# Fitting a minibinder loop to a Blattodea amine oxidase domain

This site on an amine oxidase domain-containing protein from Blattodea posed a mixed chemical problem: aromatic and aliphatic surfaces lay among charges and backbone groups that need partners once water is displaced. All structures and outcomes here were computational predictions, untested at the bench.

Target sequence: MVCKILLVGAGLTSAVTGSILRKMCRKHVYLVVWDKAQEVGGRMGTTRSPSDTDCIADLGAQYITSSQENFTKHSDIYGSLTGANIIEPLCSNIGGRKDLLMGGKHFVAPYGMSSLVKHFLNGAADEIHFGYHVVSIYKEGKHWLVETKSGVKDMFDIVILTMPVPQLLDLQGSLREIITKNYEMEQNLKSVKFSSRYALCLFFDSNYKFNIGWDAKYVYDNEIFRFVSFDNKKRNRPDLPSAVVFHTTVQYGENNMYTDLNVVRNQLVGHVEEMFPDWPEPAHVKCQRWQYSQVITPYTGQPGCLTISDHPLLVAGGDSFVSSHVDGCISSAFTLADRVGKVIKTESE

Starting binder, 85 residues: MYELIEKFRREQRAAGFTDEQIDNIIDKIIPPEQFMGFFPIDEIYLPKVLIEKTEKYKKVNPEVKELANNLIEALREALKNPESL

Co-folded model of the target and the binder:
Amino acid sequence: MVCKILLVGAGLTSAVTGSILRKMCRKHVYLVVWDKAQEVGGRMGTTRSPSDTDCIADLGAQYITSSQENFTKHSDIYGSLTGANIIEPLCSNIGGRKDLLMGGKHFVAPYGMSSLVKHFLNGAADEIHFGYHVVSIYKEGKHWLVETKSGVKDMFDIVILTMPVPQLLDLQGSLREIITKNYEMEQNLKSVKFSSRYALCLFFDSNYKFNIGWDAKYVYDNEIFRFVSFDNKKRNRPDLPSAVVFHTTVQYGENNMYTDLNVVRNQLVGHVEEMFPDWPEPAHVKCQRWQYSQVITPYTGQPGCLTISDHPLLVAGGDSFVSSHVDGCISSAFTLADRVGKVIKTESE
Amino acid sequence: MYELIEKFRREQRAAGFTDEQIDNIIDKIIPPEQFMGFFPIDEIYLPKVLIEKTEKYKKVNPEVKELANNLIEALREALKNPESL
Repeated sequence: MVCKILLVGAGLTSAVTGSILRKMCRKHVYLVVWDKAQEVGGRMGTTRSPSDTDCIADLGAQYITSSQENFTKHSDIYGSLTGANIIEPLCSNIGGRKDLLMGGKHFVAPYGMSSLVKHFLNGAADEIHFGYHVVSIYKEGKHWLVETKSGVKDMFDIVILTMPVPQLLDLQGSLREIITKNYEMEQNLKSVKFSSRYALCLFFDSNYKFNIGWDAKYVYDNEIFRFVSFDNKKRNRPDLPSAVVFHTTVQYGENNMYTDLNVVRNQLVGHVEEMFPDWPEPAHVKCQRWQYSQVITPYTGQPGCLTISDHPLLVAGGDSFVSSHVDGCISSAFTLADRVGKVIKTESE
Repeated sequence: MYELIEKFRREQRAAGFTDEQIDNIIDKIIPPEQFMGFFPIDEIYLPKVLIEKTEKYKKVNPEVKELANNLIEALREALKNPESL
């Protein structure tokens, strides 16, 4: 009677999918979210200073851009976020930004991008588990047996995968056999490509305020960095402690994807010191590897989701199947929820 | 990248290509959704990706060979002068 569903990943796609399923199915679903990370968000993740919980920073997504068409199409989602004060119009001074969309809508998240994800997960998920790195999925009769790297196991009626496709292809078990026996599906999954990059975050003492006239900017004459943000200012929170986020060039990210993270962190810190020799020592430094930052080549046809197995249901979604933007994740979530919701309604009738 | 696209359109119209021909290759190679991503766009990296995409598209669609070559040249010129993007 109650369908037990695993959502793998605690990013925006999972959050919106879970929210839709909760509204559509009410108490007929038991929604479980597993993510290998320690907090919600995925590429919309927000980190905090170890010594100051008010000092936060967006390490991945920096601001949201929506076309007029997508904004209209997803107006209920954007209305929910605006009504809850999760997003506000982008009003910060971003130097060197080139607006490529006529009529585009741009937003920031004053409380960090992860607050968008939390907004939809709260009230939707029955259980959320972090540190649960899924490594295998086996078919067990009418169920899926899912195992984490640490050896945690559980059974689910339906599994929804939302990780980047390259990570999906690393999963073991019955899922791997299904994919390899379907040559076209396997080749289409293997064709999905992402760009890579690093983020460096410098957290500063709450008493230090930067006297700089811009809130963020694109950097074009630098081989290492492409974007710099005073994250609190970018988020319309000049009242909060300073964190500065640097994004590397994609070329740097690709050249250094297999370099030890401590070496990368030291290189990037050194380059910041060369660029800004008068800055004080940061209180803390965080370096984030984004191996799969943005989709370059999506799954063919951009179908929104992919059914890997019909019985029991195993589906994949996320930006790999649309595009790496908020509207792409929303679009995938609606497609996933429609696919899953039809199975639940059929079984309950 | 908008300025590069509009310059390309003007030049190809002047060379005698129709708006339909120009729009078709641009829509195939440079769909607008590619510029709305989570991460701030790396406009210097993008021309490298688009050149490879255009070369592949040209190989399969020989009827667009001249227009594709012109787009590849425009993208290569942009790599020499990234501030012009």

The binder initially engaged the target mainly through a loop and the beginning of its third helix.

## 1. Positions 38, 39, 40 and 42

This mutant had lysine in place of Phe38, aspartate in place of Phe39, tyrosine in place of Pro40 and glutamine in place of Asp42. Predicted verdict: a greatly impaired binder.

No reliable pose emerged. Originally, binder Phe38 lay against target Met44 and Val326, Phe39 against target His247 and Trp290, and Pro40 against target Tyr218 and Phe227. Burying charges in place of the phenylalanines was plausibly costly, though no mutation was isolated.

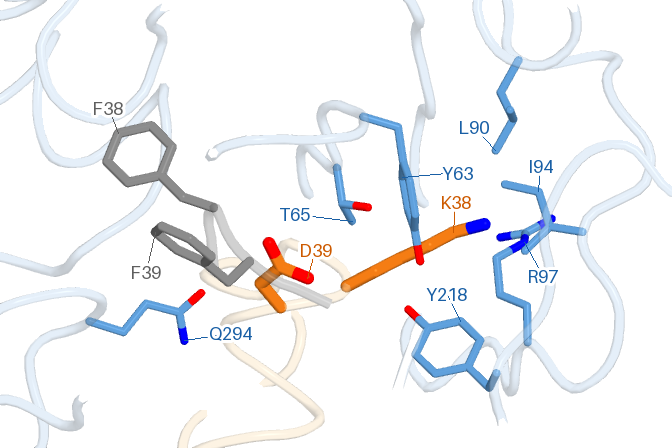
Lys38 and Asp39 overlaid on the earlier pose near target Tyr63, Tyr218 and Gln294, with old side chains gray, new ones orange and target residues blue. Here and below, any dashes link polar atoms that lie close in one sampled model; the discussion ignores those that don't recur across predictions.

## 2. Positions 2, 42 and 48

The takeaway for tryptophan in place of Tyr2, proline in place of Asp42 and leucine in place of Lys48: predicted binding deteriorated.

Binder Asp42 had formed a salt bridge with target Arg226 and a hydrogen bond to target Val250's backbone, while binder Lys48 hydrogen-bonded to target Gln251. Proline and leucine side chains cannot supply those bonds, a possible explanation, although the new pose was uncertain.

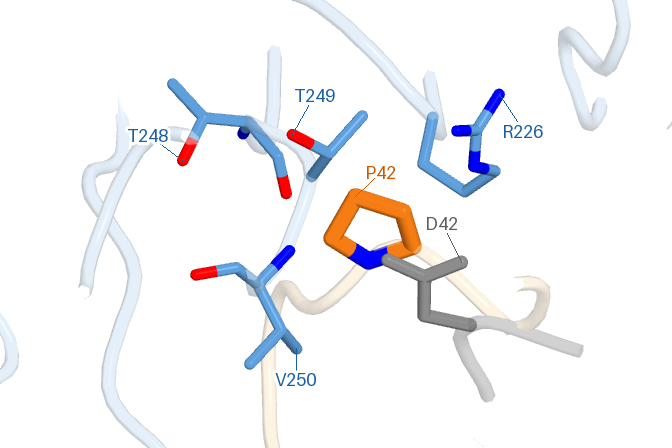
Pro42 overlaid on the earlier pose near target Arg226 and Val250.

## 3. Positions 33, 40, 42 and 85

The binder with arginine in place of Glu33, valine in place of Pro40, alanine in place of Asp42 and lysine in place of Leu85 was predicted to underperform the baseline.

It could not be placed confidently. Losing the carboxylate facing target Arg226, or the rigid proline against target Phe227, may have unsettled the loop.

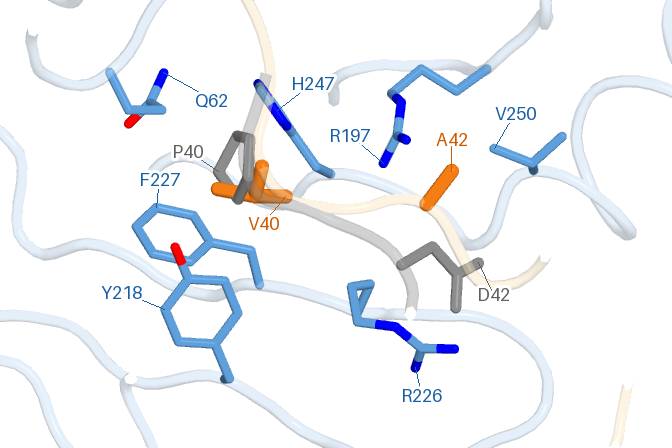
Binder Val40 and Ala42 with target Tyr218, Arg226 and Phe227.

## 4. Positions 38, 41 and 50

For leucine in place of Phe38, proline in place of Ile41 and phenylalanine in place of Leu50, the computed call was better. This became the baseline.

Binder Leu38 still nestled against target Met44, Ala61, His325 and Val326. Its backbone kept a hydrogen bond to target Ser324 and traded target Gln294 for Gln62. Binder Pro41 rested on target Tyr218, which isoleucine had only grazed, and may have stiffened the loop. Binder Phe50, in the third helix, made no lasting contact, and Glu43 lost its salt bridge to target Lys98. Credit could not be divided.

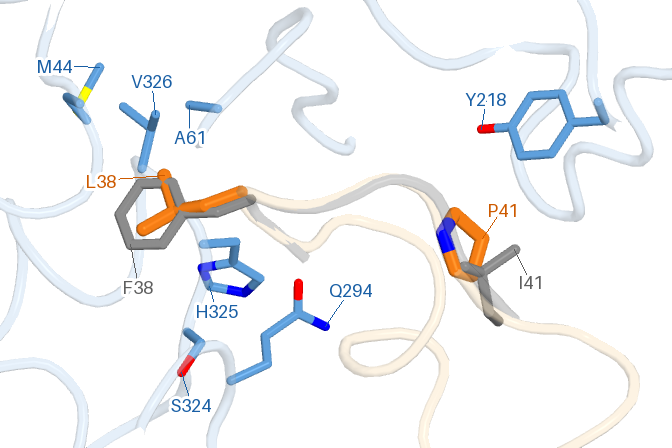
Binder Leu38 and Pro41 with target Met44, Tyr218 and Ser324.

## 5. Positions 15 and 35

With leucine in place of both Ala15 and Phe35, the predicted binding verdict was: worsened.

Binder position 15, in the first helix, stayed off the interface, and Leu35 leaned on target Leu100 as phenylalanine had. The contacts did not explain the decline.

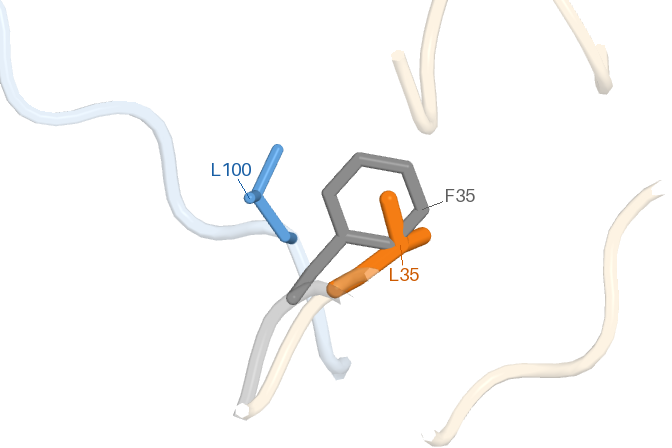
Binder Leu35 with target Leu100.

## 6. Positions 2, 42 and 45

As a result of valine in place of Tyr2, tyrosine in place of Asp42 and asparagine in place of Tyr45, predicted affinity fell sharply.

No dependable pose was found. Binder Tyr2 had touched target Leu100, while Tyr45 had covered target Val250 and hydrogen-bonded to target Glu254. Shrinking both probably sacrificed packing, on top of losing the charge opposite target Arg226.

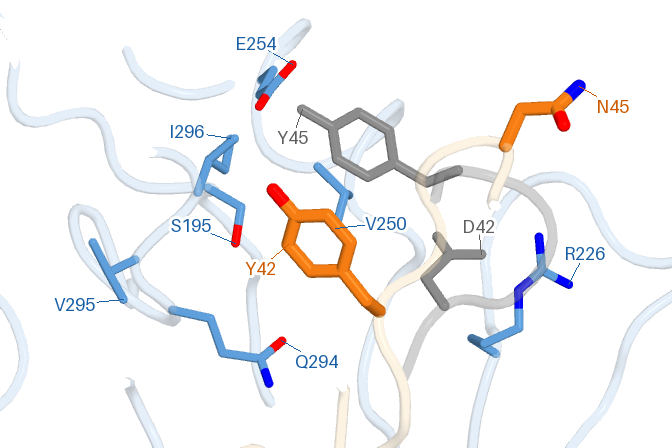
Binder Tyr42 and Asn45 with target Arg226, Val250 and Glu254.

## 7. Positions 1, 5, 33 and 42

Next came glutamate in place of Met1, valine in place of Ile5, serine in place of Glu33 and leucine in place of Asp42. Modelled verdict: a severely impaired binder.

Its placement was unresolved. Binder Met1 and Ile5 had merely brushed target Leu100, and Glu33 had contacted target Ser323. Leu42 was the likelier culprit, since it resembles aspartate in shape but cannot form a salt bridge.

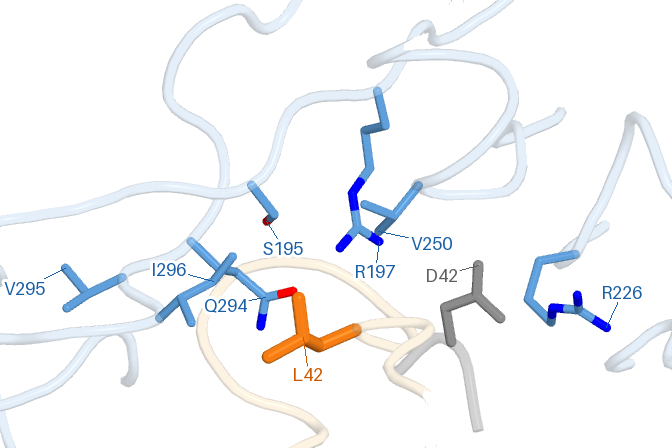
Binder Leu42 with target Arg197, Arg226 and Val250.

## 8. Positions 37, 42, 43 and 45

The takeaway for lysine in place of Gly37, asparagine in place of Asp42, methionine in place of Glu43 and isoleucine in place of Tyr45: expected binding deteriorated badly.

Without a trustworthy pose, causes remained tentative. Asparagine lacked the charge to complement target Arg226, isoleucine could not hydrogen-bond to target Glu254, and lysine may have crowded the space beside target Gln294 and Ser324.

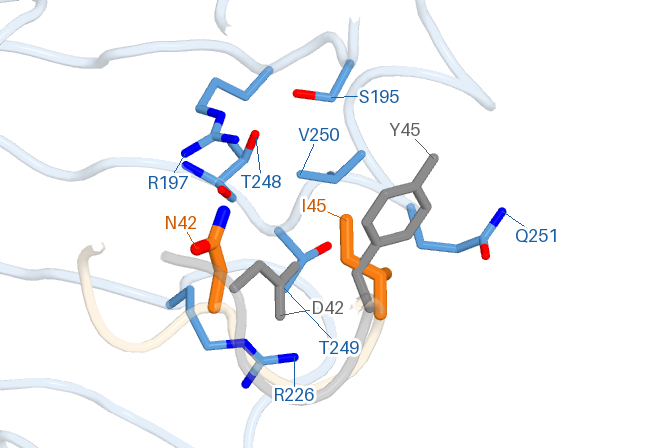
Asn42 and Ile45 overlaid on the earlier pose near target Arg226 and Val250.

## 9. Positions 35 and 38

The binder with tyrosine in place of Phe35 and phenylalanine in place of Leu38 roughly matched the baseline in predicted binding, and was not kept.

Binder Tyr35 retained contact with target Leu100. Phe38 reached further, to target Arg43 and Cys329, but binder Pro40 lost its backbone hydrogen bond to target Arg197. The pocket apparently accepted either hydrophobe, cautioning against crediting Leu38 alone for mutant 4.

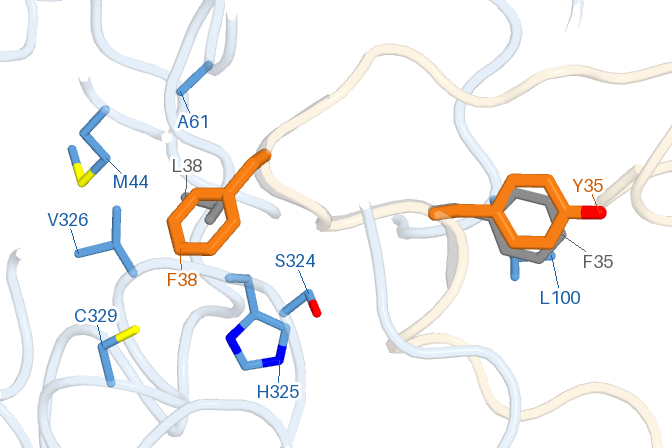
Binder Phe38 and Tyr35 with target Met44, Leu100 and Cys329.

## 10. Positions 35, 37 and 38

For leucine in place of Phe35, proline in place of Gly37 and phenylalanine in place of Leu38, the computed call was worse.

The binder moved, with Leu35 meeting target Asp99 and Met102 instead of Leu100. Binder Pro37 pressed against target Gln294, while position 38 lost its backbone bond to target Gln62. Proline's restricted geometry may have distorted the loop.

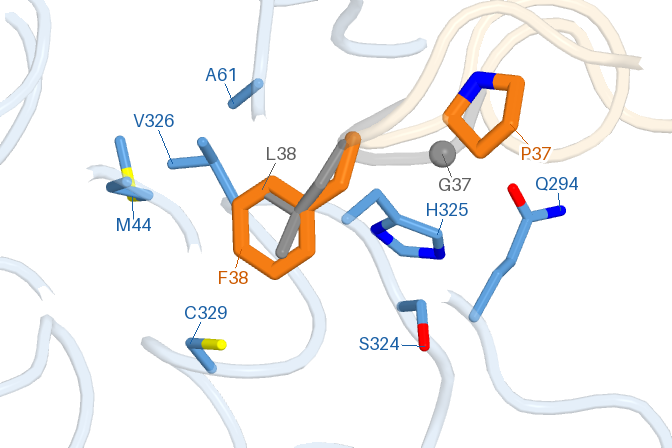
Binder Phe38 and Pro37 with target Gln294, Ser324 and His325.

## 11. Positions 35 and 36

With valine in place of Phe35 and arginine in place of Met36, the predicted binding verdict was: greatly worsened.

No convincing complex formed. Binder Met36 had sat among target Thr65, Ser67, Leu101 and His325, a niche perhaps unsuited to a bulky cation. Valine also offered less reach toward target Leu100.

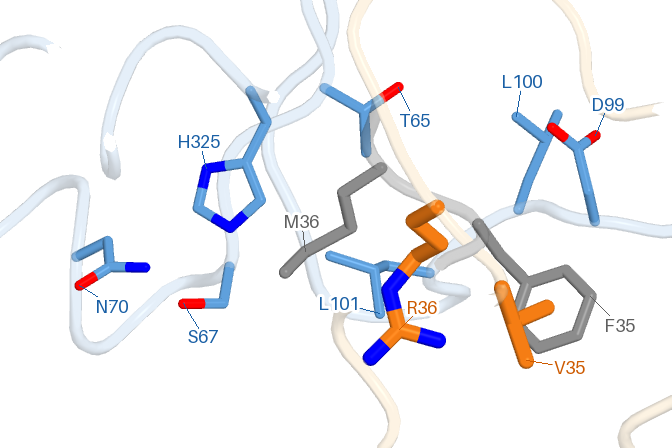
Binder Arg36 and Val35 with target Thr65, Leu100 and Leu101.

## 12. Positions 25, 34, 37 and 60

As a result of leucine in place of both Ile25 and Gln34, serine in place of Gly37 and glutamate in place of Val60, predicted affinity increased. All four entered the baseline.

Binder Gln34 had hydrogen-bonded to target Val295's backbone; Leu34 instead lay against target Ile296 and bonded through its own backbone to target Gln294. Where glycine had made only glancing contact, binder Ser37 touched target Gln294 and hydrogen-bonded to target Ser324's backbone. Either could have helped. The binder's helical positions 25 and 60 made no persistent contact.

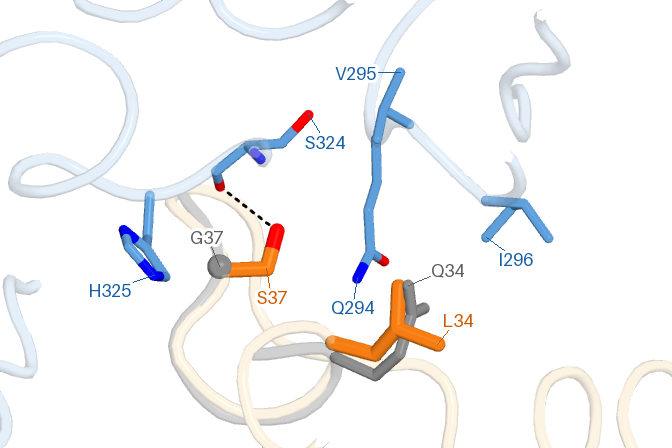
Binder Leu34 and Ser37 with target Gln294, Ile296 and Ser324.

## 13. Positions 15, 34, 38 and 41

This mutant carried leucine in place of Ala15, glutamate in place of Leu34, phenylalanine in place of Leu38 and aspartate in place of Pro41. Predicted verdict: a much poorer binder.

Its pose was indeterminate. Since Phe38 had been tolerated earlier, suspicion fell on the new acids, which replaced the leucine against target Ile296 and the proline then touching target Arg97. Binder Leu15, shared with mutant 5, could also have contributed.

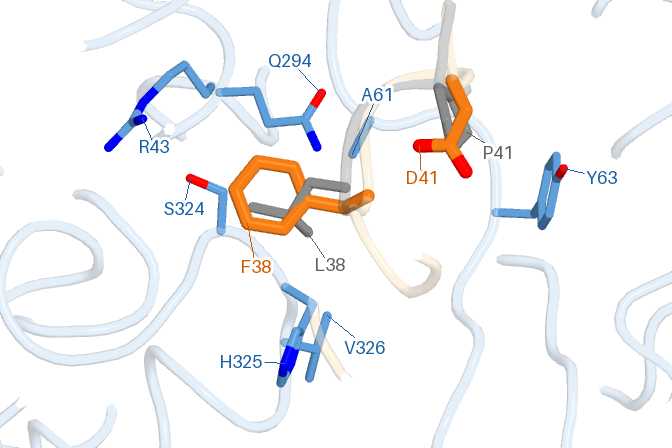
Binder Phe38 and Asp41 with target Arg43, Tyr63 and His325.

## 14. Positions 35 and 47

The takeaway for leucine in place of Phe35 and alanine in place of Pro47: predicted binding improved, and both were kept.

Binder position 35 went from grazing target Arg97 to grazing Leu100, and binder Glu33 gained contact with target His325. These contacts explained little. Leu35 had appeared in two poorer mutants, so Ala47, though off the interface, may have helped by steadying the third helix.

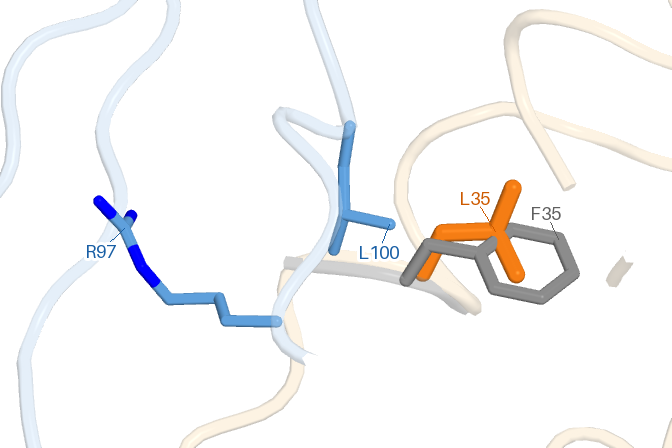
Binder Leu35 with target Arg97 and Leu100.

## The resulting design and what the target wanted

Mutant 14 was the best overall and was predicted to be far better than the start. It combined the mutations of mutants 4, 12 and 14.

Final sequence: MYELIEKFRREQRAAGFTDEQIDNLIDKIIPPELLMSLFPPDEIYLAKVFIEKTEKYKKENPEVKELANNLIEALREALKNPESL

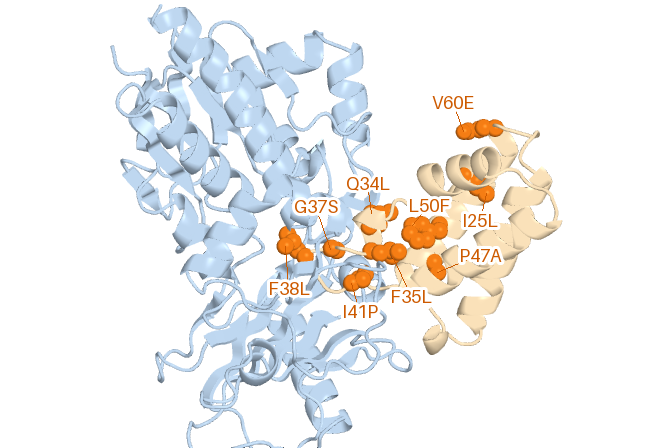
The final complex, with the target pale blue, the binder pale orange and side chains differing from the start as orange spheres.

The predictions favored a largely hydrophobic binder loop secured by backbone hydrogen bonds: Leu34 against target Ile296, Met36 beside target Leu101, leucine or phenylalanine at 38 near target Met44, and Phe39 against target Trp290. They also favored a small Ser37, prolines at 40 and 41 by target Tyr218, Asp42 paired with target Arg226, and Tyr45 over target Val250.

They disfavored new charges at binder positions 34, 36 to 39 and 41, proline at 37, and every replacement tried for Asp42. Because mutations always came in groups, each preference remained an inference, with the acid at 42 the most repeatedly supported.